Scientist: The target is a DUF4314 domain-containing protein from Schlesneria.

Target sequence: MARKKASGGLEGKRIRVRDGVTSPEFADVSFGGWTGVVTEVTGKPPSLKLVIEWDGETLGKMPRDYVTRCESQQLFYQMACLNEADVELLG

Starting nanobody: QVQLVQSGGGLVQAGGSLRLSCAASVRTFSELILGWYRQAPGKQRELVADIDGDGDTDYADSGKGRFTISRDNAKNTVYLQMNRLKPEDTAVYYCHALSPYDVAIFAWGQGTQVTVSS

Every binding outcome here is a prediction drawn from computed models of the complex, and neither structures nor outcomes are measured.

Numbering sequentially along each chain, what does A104S do in the binder's CDR3?

Colleague: That variant is expected to be a stronger binder and becomes the parent. Alanine and serine both only graze the target's Pro24 and Glu25, so the contacts don't explain the gain. A hydroxyl may simply suit this edge of the interface.

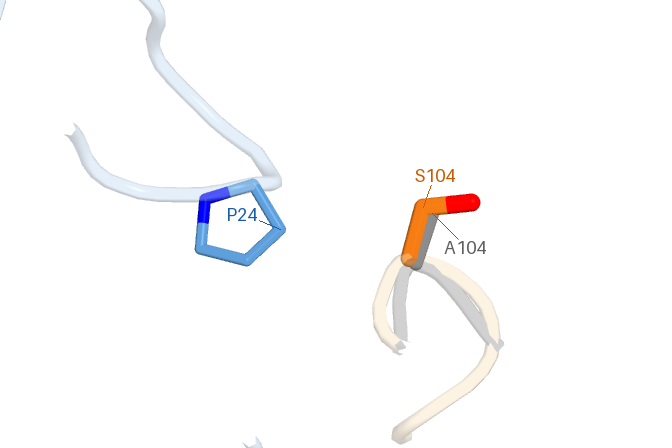
A104S beside the target's Pro24, with the old side chain gray, the new one orange and target residues blue. Here and below, any dashes link polar atoms that lie close in one sampled model; the text goes by what most predictions agree on, which may be fewer bonds.

Scientist: What about I33Y, in CDR1?

Colleague: It is expected to be a weaker binder, so Ile33 stays. Isoleucine rests against the target's Arg3 and Thr42, whereas tyrosine only brushes those two and Glu40. The long, rigid ring probably cannot settle where the compact side chain sits.

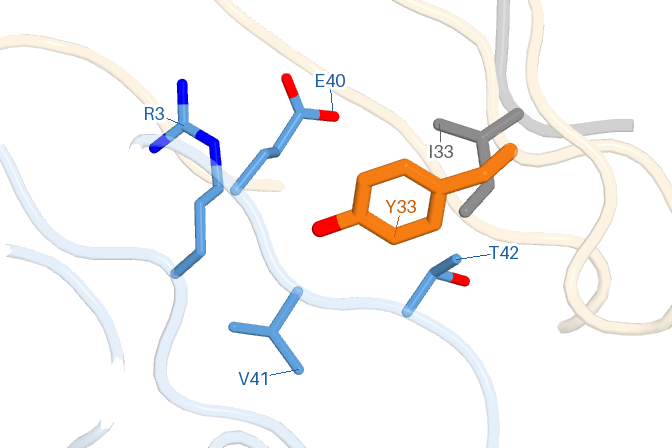
I33Y with the target's Arg3, Glu40, Val41 and Thr42.

Scientist: And L98Y, in CDR3?

Colleague: We expect a much weaker binder, and keep the parent. Leu98 lies against the target's Thr42, but with tyrosine the nanobody has no reliable placement. The ring may be the wrong shape for this spot.

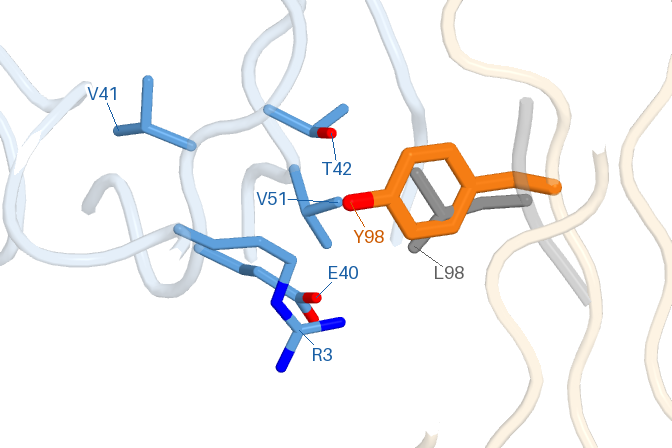
L98Y laid onto the parent's pose, with the target's Arg3, Glu40, Val41, Thr42 and Val51.

Scientist: How does V103I fare, further along that loop?

Colleague: It too is expected to bind far more weakly and is dropped. Val103 nestles among the target's Pro24, Lys49, Cys81, Leu82 and Asn83. Isoleucine adds just one carbon, yet no dependable binding arrangement emerges, which suggests that valine already fills the space.

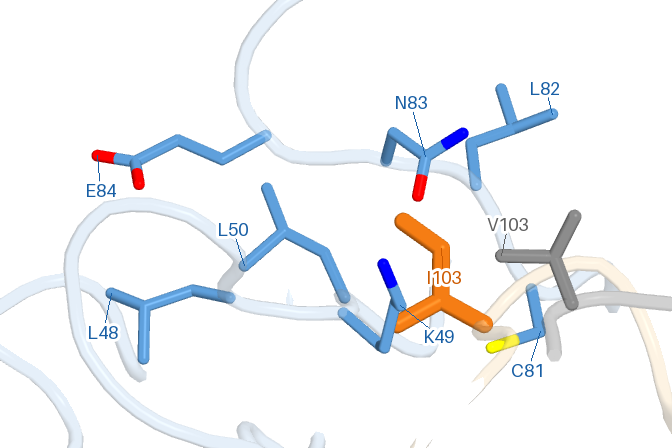
V103I superimposed on the parent's pose, with the target's Leu48, Lys49, Leu50, Cys81, Leu82, Asn83 and Glu84.

Scientist: Back at binder position 98, what does L98V give?

Colleague: A much weaker binder is expected, with no trustworthy model of the complex. Valine is shorter and branches nearer the backbone, so it may not reproduce leucine's fit against the target's Thr42. Since tyrosine also fares badly, shape seems to matter here, and Leu98 remains.

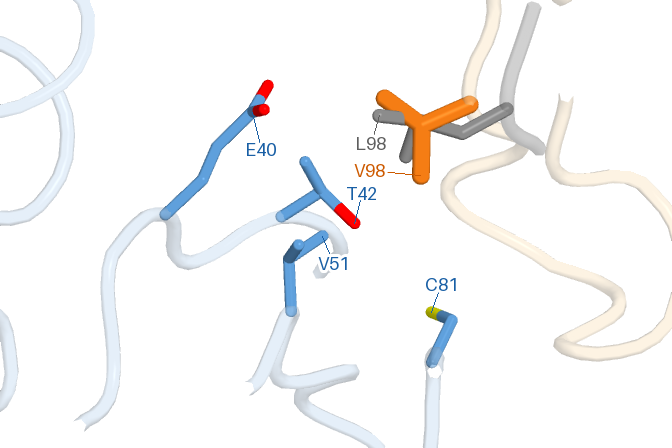
L98V with the target's Glu40, Thr42, Val51 and Cys81.

Scientist: What happens with D102G, in CDR3?

Colleague: The variant is expected to be a far weaker binder and is set aside. Asp102 has only a glancing contact with the target's Lys49, which hardly explains why the glycine variant cannot be placed with confidence. Aspartate may help shape the loop or attract that lysine from a distance.

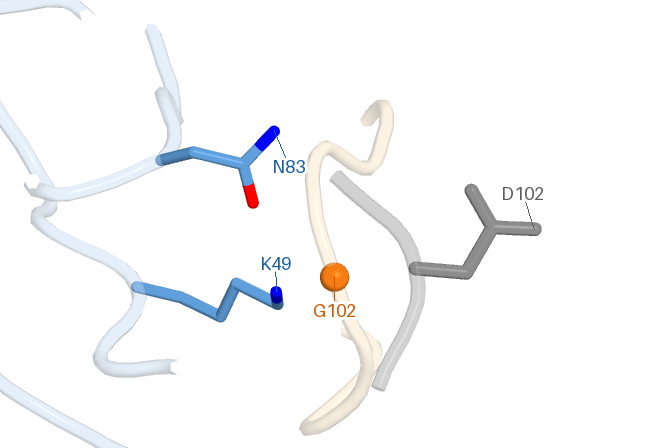
D102G laid onto the parent's pose, with the target's Lys49 and Asn83.

Scientist: Moving to CDR2, how about D50Y?

Colleague: Predicted binding is much weaker, so the parent stands. Asp50 forms a salt bridge with the target's Arg3 but also sits near the like-charged Glu40. Tyrosine removes the charge and adds bulk, either of which might explain why the model finds no convincing pose.

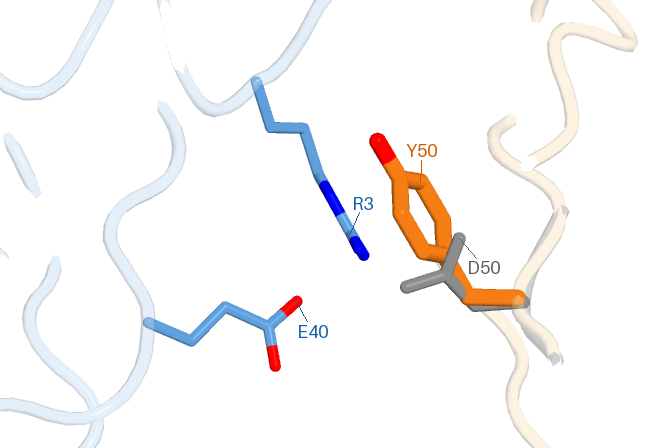
D50Y overlaid on the parent's pose, with the target's Arg3 and Glu40.

Scientist: And D50N at the same position?

Colleague: This one is expected to be a stronger binder, and it is the new parent. Asparagine gives up the salt bridge to the target's Arg3 and only lightly touches Glu40. It is about aspartate's size but neutral, so relief from repulsion by Glu40 apparently outweighs the lost bridge. That points to bulk as tyrosine's problem.

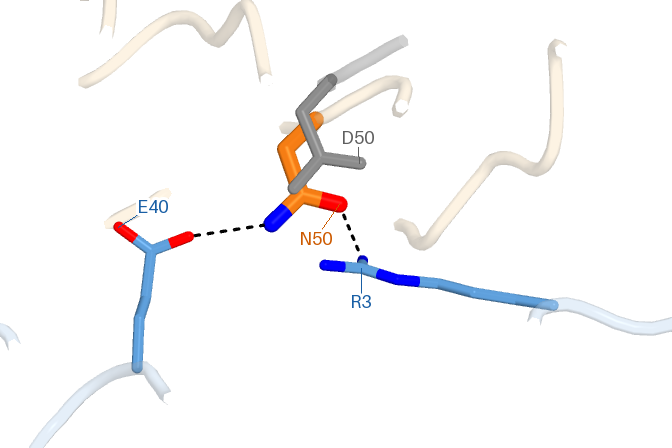
D50N with the target's Arg3 and Glu40.

Scientist: What does D102F do in CDR3?

Colleague: It is expected to be a much weaker binder, and Asp102 is retained. Aspartate's faint contact with the target's Lys49 gives way to a complex with no reliable geometry. Both tiny glycine and large phenylalanine do poorly, so the carboxylate itself may matter, though the contacts don't show how.

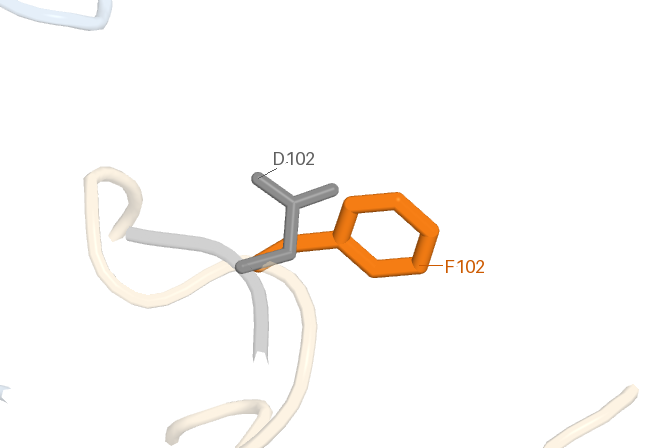
D102F laid onto the parent's pose, with no target residue close enough to draw.

Scientist: Returning to CDR1, what about I33L?

Colleague: Predicted binding is about unchanged, and the parent is kept. Leucine preserves isoleucine's contact with the target's Thr42 and also reaches Glu40. In the binder's framework, Tyr37 gains a hydrogen bond to the target's Thr39, and both Tyr37 and Leu47 now lean on Glu40. These extra contacts bring no clear benefit.

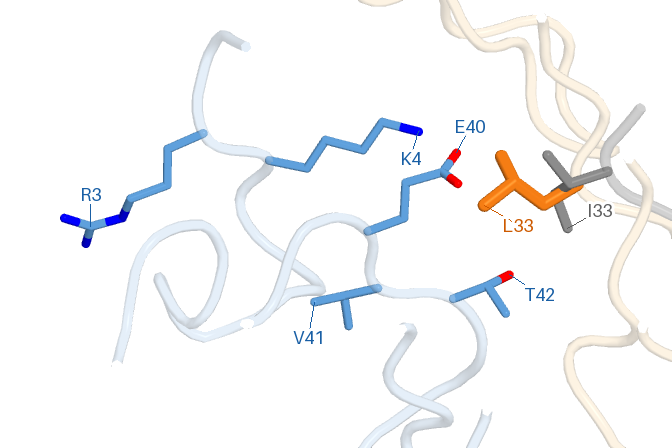
I33L with the target's Arg3, Lys4, Glu40, Val41 and Thr42.

Scientist: How does N50W come out in CDR2?

Colleague: A far weaker binder is expected, so Asn50 stays. Asparagine just skims the target's Glu40, while tryptophan leaves the nanobody without a credible docking position. As with tyrosine, a large ring probably does not fit.

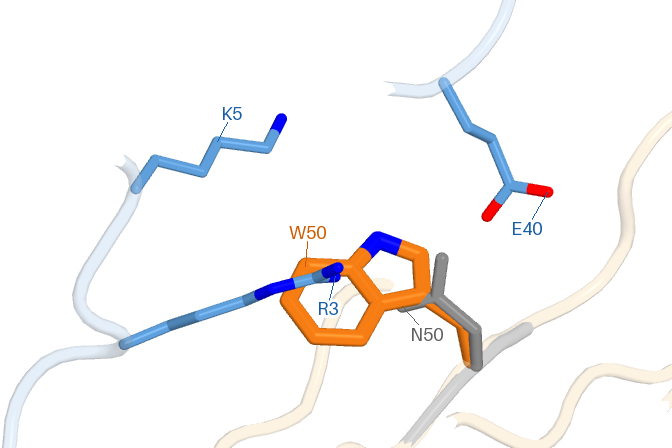
N50W superimposed on the parent's pose, with the target's Arg3, Lys5 and Glu40.

Scientist: And I33V, in CDR1?

Colleague: It is expected to be a stronger binder and is carried forward. Valine touches the target's Thr42 just as isoleucine does. The binder's Tyr37 and Leu47 gain the same contacts seen with I33L, so those alone cannot explain the improvement. With tyrosine worse and leucine level, a smaller side chain may let the surfaces settle together more easily.

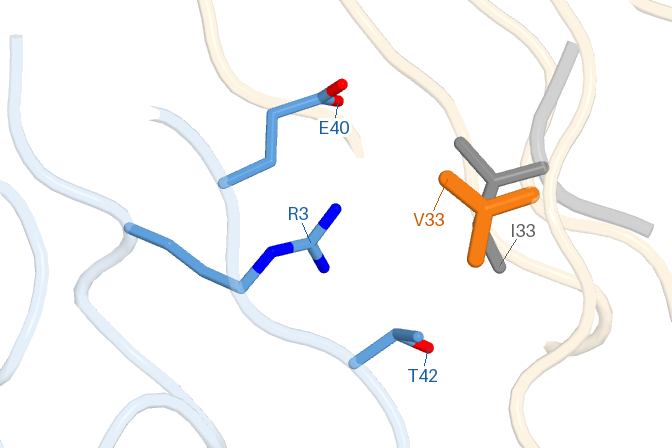
I33V with the target's Arg3, Glu40 and Thr42.

Scientist: What about H96R, at the base of CDR3?

Colleague: We expect a stronger binder, and this variant takes over as parent. Histidine's hydrogen bond to the target's Glu40 becomes a salt bridge from arginine, and the binder's Leu98 gains contact with the target's Cys81. Meanwhile, the binder's Val33 leaves Thr42, and its Tyr37 lets go of Thr39 and Glu40. The charge pairing plausibly outweighs those losses, echoing the benefit of removing a negative charge near Glu40.

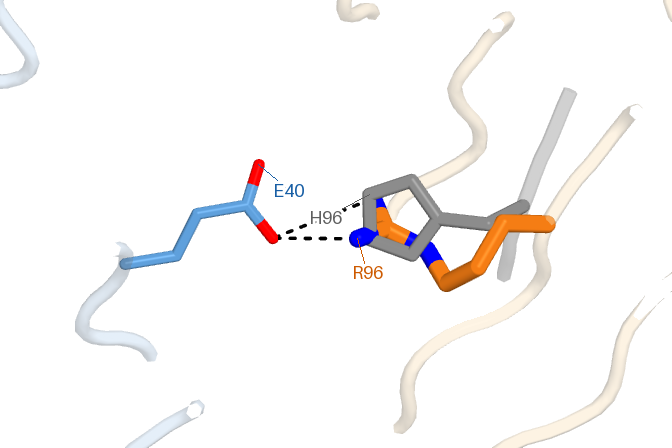
H96R with the target's Glu40.

Scientist: What follows from S104P, in CDR3?

Colleague: That is expected to be a much weaker binder and is not adopted. Serine grazes the target's Pro24 and Glu25. Proline presses on Pro24, but the nanobody shifts: its Leu98, Pro100 and Val103 lose contact with the target's Val51, Thr42 and Pro24, respectively. The binder's Val33 and Gln44 pick up Thr42 and Glu53, while its Asp58 ends up near the target's like-charged Glu11. Proline's constrained backbone probably distorts the loop.

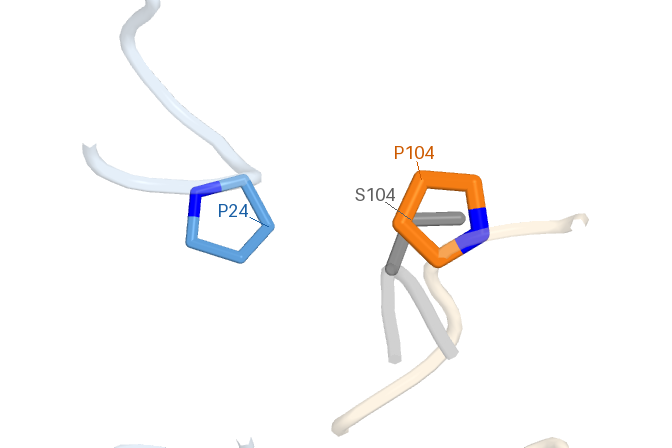
S104P with the target's Pro24.

Scientist: How about D58V, in CDR2?

Colleague: It is expected to bind about as well as the parent, which we keep. Asp58 rests on the target's Met1, whereas valine makes no lasting contact. Elsewhere, the binder's Leu98 adds one with the target's Glu40. The Met1 contact seems dispensable.

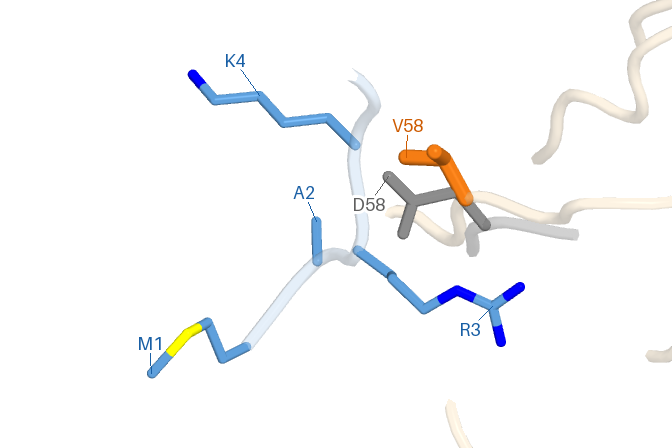
D58V with the target's Met1, Ala2, Arg3 and Lys4.

Scientist: And S99D, in CDR3?

Colleague: A weaker binder is expected, so Ser99 remains. Serine lightly touches the target's Thr42 and Lys49, but aspartate forms no stable contact, even with that lysine. The binder's Val33 regains Thr42, yet its Leu98 loses Val51 and Cys81 and its Pro100 loses Thr42. The larger, charged side chain may unsettle its neighbors' packing.

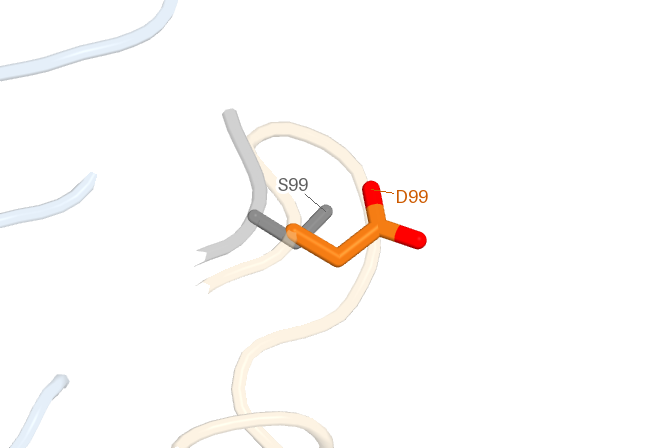
S99D, with no target residue near enough to draw.

Scientist: What does D58L do in CDR2?

Colleague: The variant is expected to be neither a stronger nor a weaker binder, and the parent is unchanged. Leucine keeps aspartate's contact with the target's Met1 and adds Arg3, while the binder's Asp54 gains a salt bridge to the target's Lys5. As valine also makes little difference, this position appears tolerant, perhaps because the target's N-terminus is flexible.

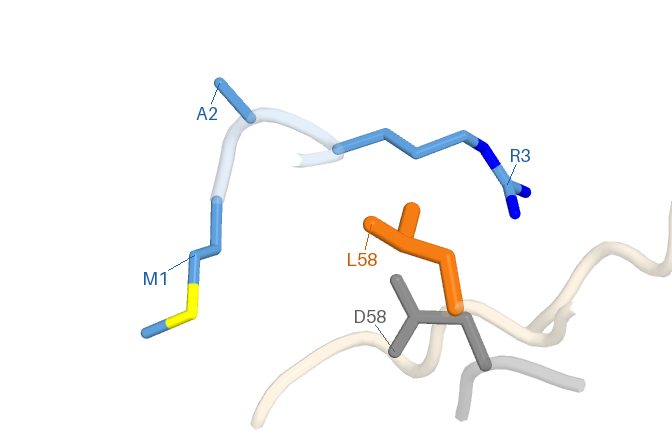
D58L with the target's Met1, Ala2 and Arg3.

Scientist: Which design is best overall?

Colleague: The one combining the substitutions I33V, D50N, H96R and A104S. It is expected to be a much stronger binder than the starting nanobody, and its interface is modelled with confidence.

Its sequence is: QVQLVQSGGGLVQAGGSLRLSCAASVRTFSELVLGWYRQAPGKQRELVANIDGDGDTDYADSGKGRFTISRDNAKNTVYLQMNRLKPEDTAVYYCRALSPYDVSIFAWGQGTQVTVSS

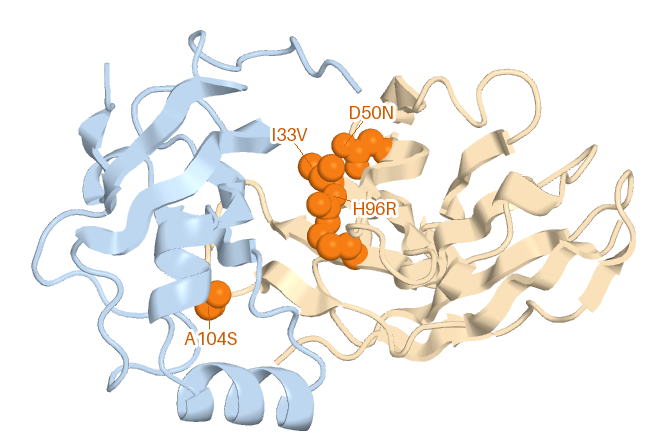
The whole final complex, with the target pale blue, the binder pale orange and side chains that differ from the start as orange spheres.

Scientist: So what does this target want from a binder?

Colleague: The predictions favor a closely fitted, largely nonpolar CDR3 against the target's strands. The binder's Leu98 covers Thr42, Val51 and Cys81, its Pro100 rests on Thr42, and its Val103 sits among Pro24, Lys49 and Cys81 through Asn83. The binder's Phe106 lies over Val51 and Met79 through Cys81, while framework residues Tyr37, Arg45 and Trp108 extend the contact across the target's Gln74 to Phe76 and Met79. Those aromatic and framework positions are not varied, so their preferences are untested.

Around the target's Glu40, the predictions favor a positive charge at binder position 96 and a small neutral amide at 50, which in the final model form a salt bridge and a hydrogen bond with it. They also favor binder valine at 33, aspartate at 102 and serine at 99 and 104, while 58 is permissive. On the binder, they argue against aromatic rings at 33, 50, 98 and 102, aspartate at 50 or 99, glycine at 102, proline at 104, and even modest changes of shape at 98 and 103.